User: Which surface of the target does this nanobody cover? The target is the putative RNA binding protein YcfA (HicA-like mRNA interferase family) from Methanomicrobiaceae.

Target sequence: MPGRKPVSGETVIKILSKEYGFTVSGRSGSHVRLSKETPAGKVGTVVPLHRELKTGTLRGVLKLAKIDPDDFAQYL

Starting nanobody: EVQLVESGGGTVQPGGSLRLSCEVSGTISNIRRMGWDRQAPGKQRELVATIDRGGITEYADSVKGRFAISRDKDKNTVYLEMNNLKPEDTAVYYCDVLAANGNFWSSERSWGQGTQVTVSS

Predicted starting complex, target first:
């Protein structure tokens, strides 16, 4: 991942909402649920509100959201 | 708030092509996703194509390979290229826009007035 800087949960939520069209659909403590309606159905993911997400956590968020990590990285 | 103006509908024979356009005005910096719905007589409105701000496109199975959605980066205009049209594609097509509603936590979905597409022999 080029430019390896810490990425917060809030930053991930903002990018998913602004650039990929996800909407916040719920919260449970430190976890925020996002979803998006698509022609093929609903896509969802969950983002922990940590100040710094570990790389594995971010990769998991993006996998569930069906987003290419390299495409996502252009907004970091 | 956003305002949506569709154009490009019409009547074509099966196998024909049409290009729909939707011009979006108003609070443009807050647009998160653009797309097209359609509603045929007696059927529910269905979402047929979307393009998000990041450029990812998605299509309903019934239109994959025949329809292509795109947007103009410098304008807030979304297009739907419709090729190899079939009678079952006959419907009113609506521009479909998802925008922020005050902050990044909330959003509002808007539709245009629609443009008629008729595919008949």
């Amino acid at each position: 991942m080029p430019g390896r800087k810490p990425v917060s949960g809030e930053t991930v939520i903002k990018i998913l909402s602004k650039e990929y069209g996800f909407t916040v659909s719920g919260r449970s403590g430190s976890h925020v649920r996002l979803s998006k309606e698509t022609p093929a159905g609903k896509v969802g993911t969950v983002v922990p509100l940590h100040r710094e997400l570990k790389t594995g956590t971010l990769r998991g968020v993006l996998k569930l959201a069906k987003i290419d990590p390299d495409d996502f990285a252009q907004y970091l | 708030e956003v305002q949506l103006v569709e154009s490009g509908g019409g009547t074509v024979q099966p196998g024909g092509s049409l290009r729909l356009s939707c011009e979006v005005s108003g609070t443009i910096s807050n647009i998160r996703r653009m797309g097209w719905d359609r509603q045929a007589p007696g059927k529910q409105r269905e979402l047929v194509a979307t393009i998000d701000r990041g450029g990812i496109t998605e299509y309903a199975d019934s239109v994959k390979g025949r329809f292509a959605i795109s947007r103009d980066k410098d304008k807030n205009t979304v297009y739907l290229e419709m090729n190899n049209l079939k009678p079952e594609d006959t419907a009113v097509y609506y521009c479909d826009v998802l925008a922020a509603n005050g902050n990044f936590w909330s959003s509002e979905r808007s539709w245009g007035q629609g443009t008629q597409v008729t595919v008949s022999s």

Model: It covers a helix from target I13 to Y20, the loop and strand that follow, and the stretch from K36 to P39. Numbering runs sequentially along each chain, without an antibody scheme. All structures and changes in binding here are computed, and none is measured.

User: Binder R32, in CDR1, rests against target S17. Is it correct to say that the R32W mutant outperforms the starting design?

Model: No, it is predicted to underperform, so R32 stays. The mutant has no reliable placement on the target, which leaves the cause unclear.

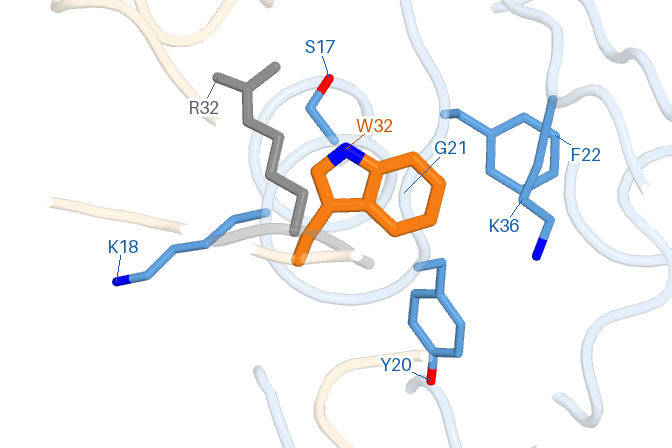
R32W near target S17 and K18, with the old side chain gray, the new one orange and target residues blue. Each close-up shows one of several predicted models, with close polar atoms joined by dashes; the text goes by what most predictions agree on, which may be fewer bonds.

User: Binder D52, in CDR2, touches target Y20 and forms a salt bridge with K36. Does D52T lose affinity?

Model: No, it gains predicted affinity and becomes the best design so far. Threonine still touches Y20 and trades the salt bridge for a hydrogen bond to the target's E19 backbone. A small, neutral hydroxyl group may suit this spot better than a charge.

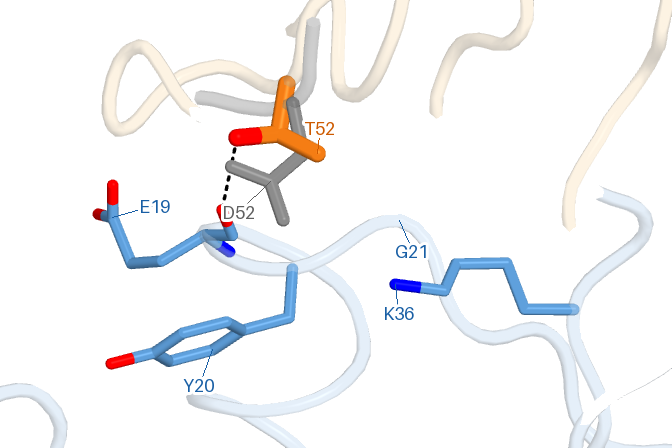
D52T with target E19, Y20 and K36.

User: Binder G54, in CDR2, makes a backbone-to-backbone hydrogen bond with target E19. Could G54L boost binding?

Model: No, predicted binding falls sharply, and G54 stays. No convincing complex emerges. Leucine may be too bulky where the backbones come so close.

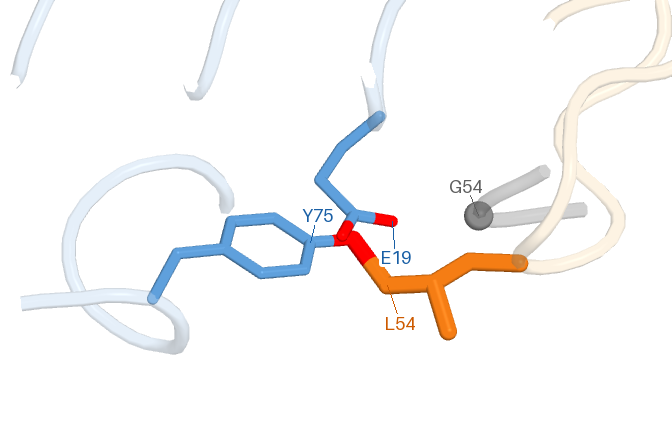
G54L with target E19 and Y75.

User: Binder R53, in CDR2, lies against target K18 and E19, near the former's positive charge and salt-bridged to the latter. Is binding lost with R53K?

Model: Yes, predicted binding declines, so arginine stays. Lysine touches only K18. Elsewhere, binder E58 gains a salt bridge to target K36 and binder W105 reaches target V24, while binder L98 leaves target G21. Losing E19 is the likely cost.

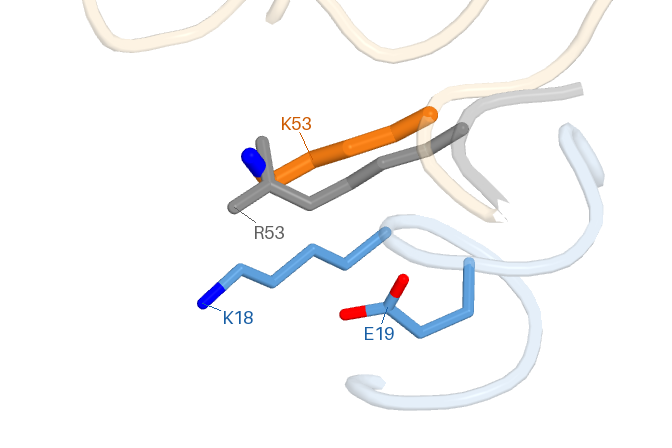
R53K with target K18 and E19.

User: Binder L98, in CDR3, sits on target G21 and T23. Does binding get worse or better with L98A?

Model: Much worse, by the prediction, and leucine stays. The model cannot place this mutant with confidence. Target glycine leaves room for a nonpolar side chain, which alanine is probably too short to fill.

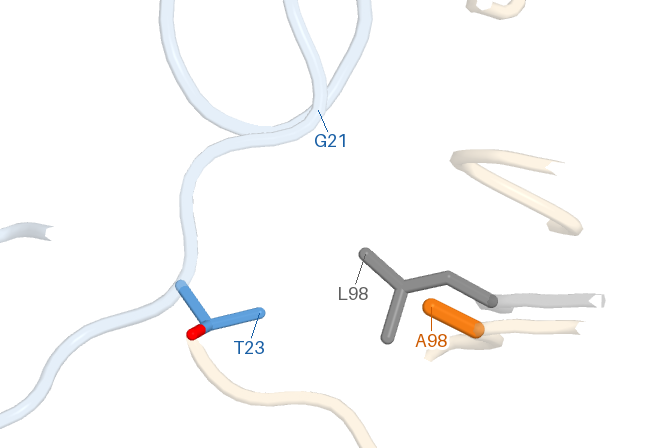
L98A with target G21 and T23.

User: Back at binder G54, with its backbone bond to target E19, does G54A outperform the best design so far?

Model: Yes, it is predicted to, and it is carried forward with D52T. Alanine keeps the bond and nestles against target E19, Y20 and Y75. Binder W105 also gains target V24, while L98 loses G21. There seems to be space for a methyl group, though not for leucine.

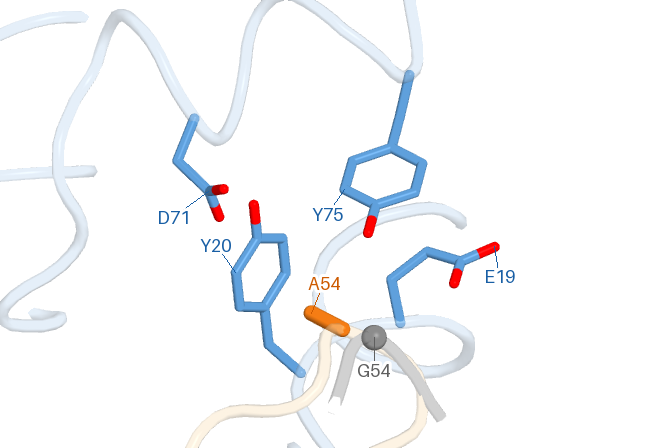
G54A with target E19, Y20 and Y75.

User: Binder R53 now touches target K18 and holds E19 by both a salt bridge and a backbone bond. Does R53Y lose affinity?

Model: Yes, a great deal of predicted affinity is lost, and the mutation is dropped. Its binding position is uncertain, but tyrosine has no positive charge to offer E19.

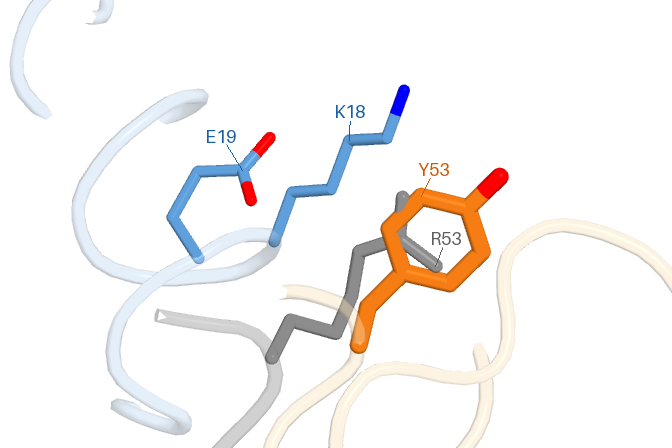
R53Y with target K18 and E19.

User: With A54 now next door, could R53K boost binding in place of those arginine contacts with target K18 and E19?

Model: No, computed binding is greatly reduced, so R53 remains. Lysine still touches E19 and keeps the backbone bond, but stays near K18's like charge without forming the salt bridge. Arginine's longer reach and broad guanidinium group probably matter as well as its charge.

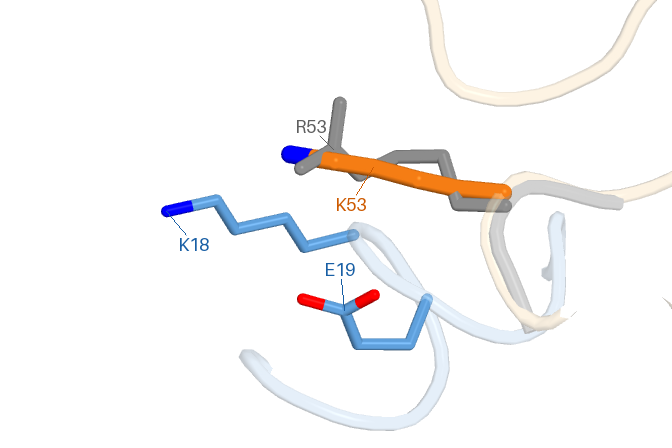
R53K in the A54 design, with target K18 and E19.

User: Binder T52 bonds to the target's E19 backbone and touches Y20. Is binding lost with T52F?

Model: Yes, it declines steeply in the prediction, and threonine stays. The ring meets target Y20, G21 and K36 but cannot make the hydrogen bond. Binder E58 pairs with target K36, and L98 loses T23. The missing hydroxyl and added bulk may both hurt.

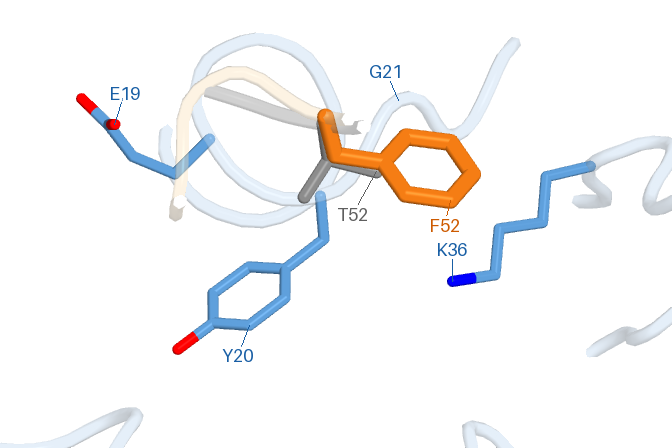
T52F with target E19, Y20, G21 and K36.

User: What about R53W, replacing the arginine that touches target K18 and pairs with E19: worse or better?

Model: Far worse, the model suggests, so it is set aside. Tryptophan finds no lasting contact, and binder A54 comes away from target Y20 and Y75. Every replacement at 53 lacks the salt bridge, which may help seat this loop.

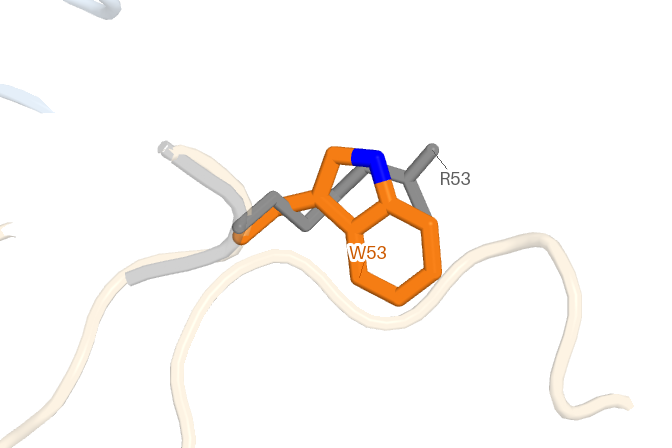
R53W, with the old binder laid onto the new pose and no target residue close enough to draw.

User: Binder F104, in CDR3, lies on target E10, I13 and K14. Does F104L outperform the best design so far?

Model: No, predicted performance is on par, and F104 stays. Leucine gives up E10 but keeps I13 and K14, so nonpolar contact with those residues seems sufficient without an aromatic ring.

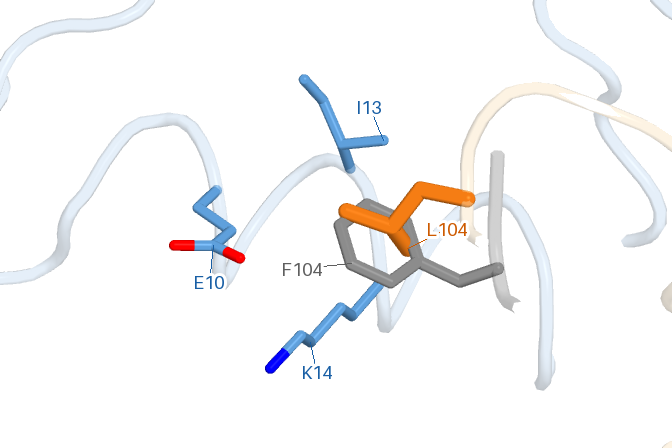
F104L with target E10, I13 and K14.

User: Binder I56, in CDR2, leans on target Y20. Does I56R lose affinity?

Model: Yes, predicted affinity drops, and isoleucine is kept. Arginine forms a salt bridge with target D71 and a hydrogen bond with Y75, but the nanobody sits differently. These polar links apparently do not repay the shift and the lost packing on Y20.

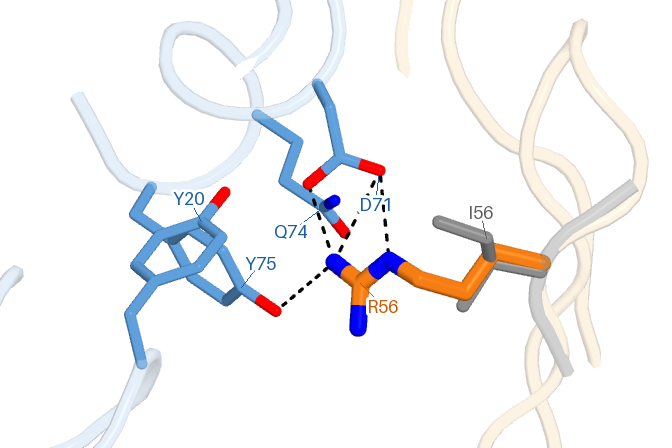
I56R with target Y20, D71 and Y75, the old binder laid onto the new pose.

User: Binder R109, in CDR3, forms a salt bridge with target E37. Could R109E boost binding?

Model: No, binding is expected to fall a long way, so R109 stays. No dependable arrangement is found. Reversing the charge plausibly turns attraction to E37 into repulsion.

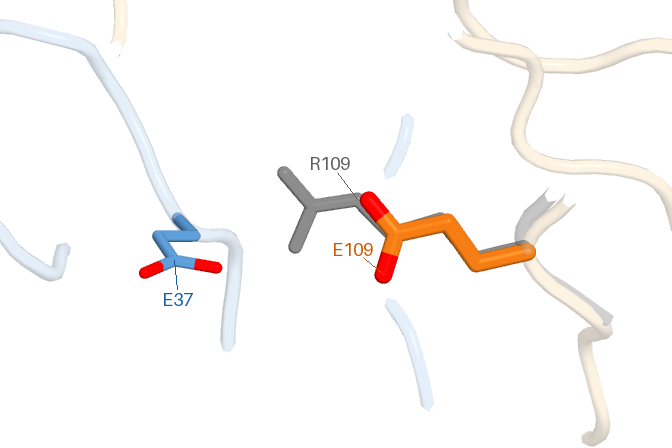
R109E with target E37, the mutant laid onto the earlier design's pose.

User: Binder R32 now touches target S17 and K18. Is binding lost with R32W in the design carrying T52 and A54?

Model: No, predicted binding is gained, making this the best design so far. Tryptophan covers S17 and K18 and extends to target T23, while binder E58 gains the salt bridge to K36. Its broad ring likely packs better and removes a positive charge beside K18. The same mutation hurts the starting design, so its value seems to depend on the CDR2 mutations, though neither can be singled out.

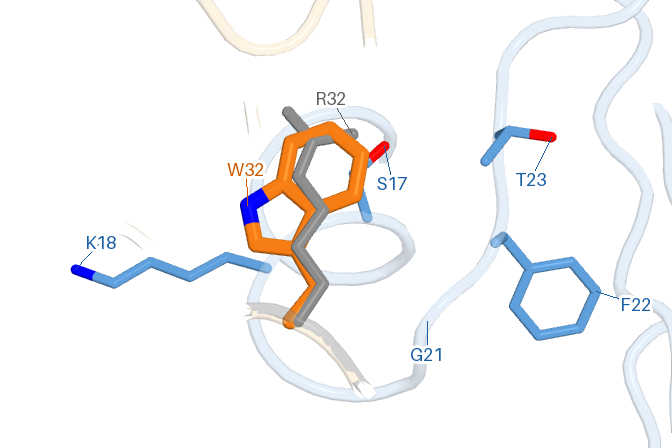
R32W with target S17, K18 and T23.

User: Binder W32 spans target S17, K18 and T23. Does binding get worse or better with W32L?

Model: Worse, according to the model, so W32 stays. Leucine only grazes those residues and target G21 and F22. Binder F104 also moves from target E10 and I13 to S17 and K18. Leucine is probably too small to cover this patch.

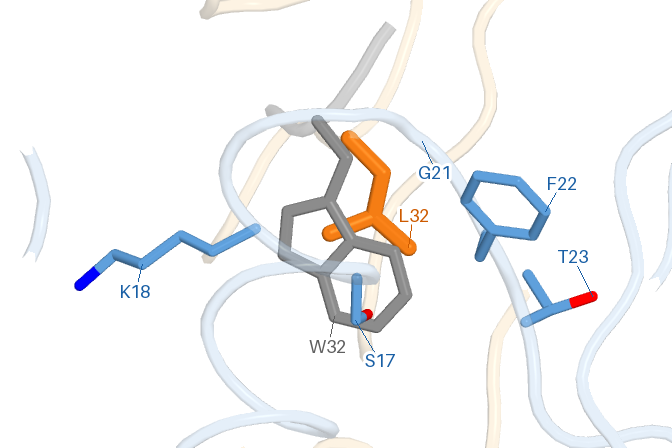
W32L with target S17, K18, G21, F22 and T23.

User: Binder S106, in CDR3, has no consistent contact with the target. Does S106T outperform the best design so far?

Model: No, the two are predicted to be about equal, and serine stays. Threonine makes no lasting contact either, which probably explains the tie.

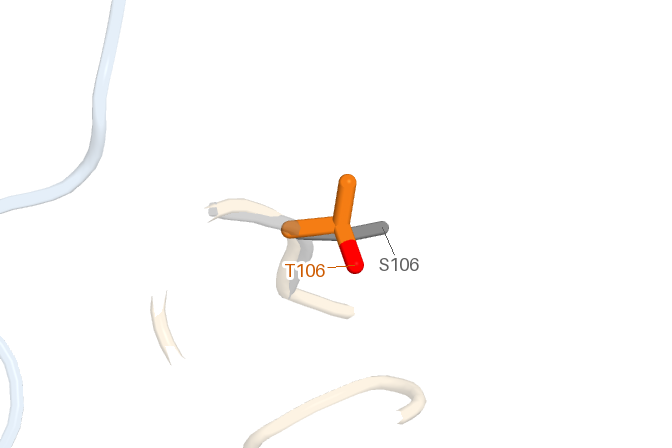
S106T, with no target residue close enough to draw.

User: Binder E58, in CDR2, pairs with target K36, hydrogen-bonds to T38 and rests on T38 and P39. Does E58Y lose affinity?

Model: Yes, the predicted loss is large, and glutamate is retained. The complex cannot be modelled reliably. A neutral, bulky ring is presumably a poor substitute for a carboxylate serving both K36 and T38.

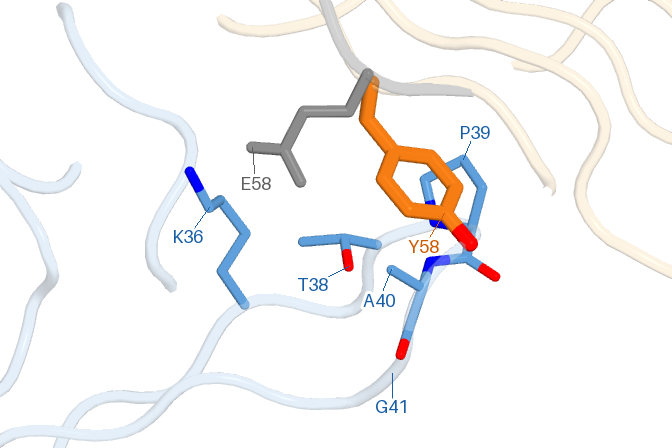
E58Y with target K36, T38 and P39, the mutant laid onto the earlier design's pose.

User: Could W32Y boost binding, putting a different ring where tryptophan meets target S17, K18 and T23?

Model: No, it reduces computed binding, so tryptophan remains. Tyrosine keeps S17 and K18 but misses T23, suggesting that the larger ring is needed to span the patch.

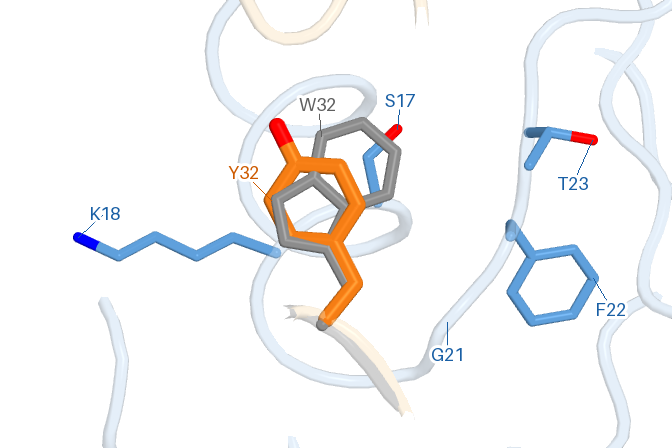
W32Y with target S17, K18 and T23.

User: Binder F104 still lies on target E10, I13 and K14. Is binding lost with F104P?

Model: Yes, predicted binding declines, and F104 is kept. Proline has no stable hold on the target. Binder W105 also loses target L49, although R53 regains its backbone bond to E19. Unlike leucine, proline probably cannot reach the helix, and it may reshape CDR3.

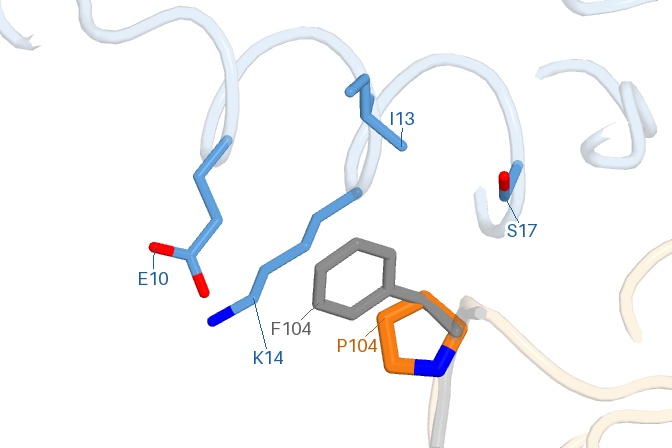
F104P with target E10, I13 and K14.

User: Which design is best overall?

Model: The one carrying R32W, D52T and G54A. It is predicted to bind far better than the start, with a confidently modelled interface.

Final nanobody: EVQLVESGGGTVQPGGSLRLSCEVSGTISNIWRMGWDRQAPGKQRELVATITRAGITEYADSVKGRFAISRDKDKNTVYLEMNNLKPEDTAVYYCDVLAANGNFWSSERSWGQGTQVTVSS

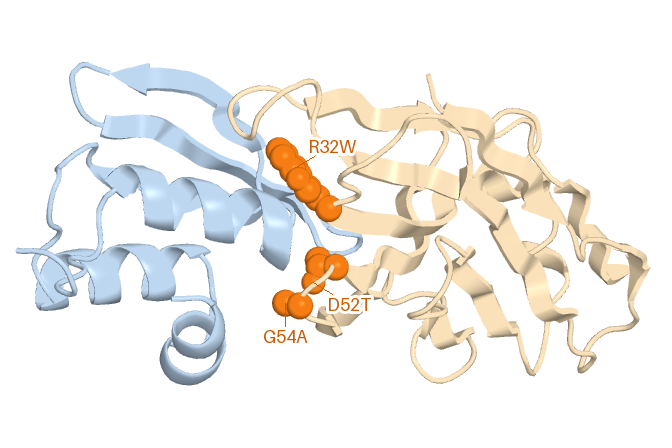
The final complex, with the target pale blue, the binder pale orange and side chains that differ from the start as orange spheres.

User: What does this target want from a binder?

Model: The predictions favor a close fit of CDR2 around target E19 and Y20: a small hydrogen-bonding threonine at binder 52, arginine at 53 for the salt bridge, alanine at 54 and nonpolar isoleucine at 56. With that loop in place, they favor tryptophan at 32, across target S17, K18 and T23.

They also favor binder L98 over target G21 and T23, and phenylalanine or leucine at 104 against target I13 and K14. Binder E58 suits target K36 and T38, and binder R109 suits target E37. Binder R33, L47, T50 and W105 make contacts too, but are untested.

The changes predicted to hurt are bulk at 52 or 54, lysine or aromatics at 53, smaller replacements for W32 or L98, arginine at 56, tyrosine at 58, proline at 104 and a negative charge at 109.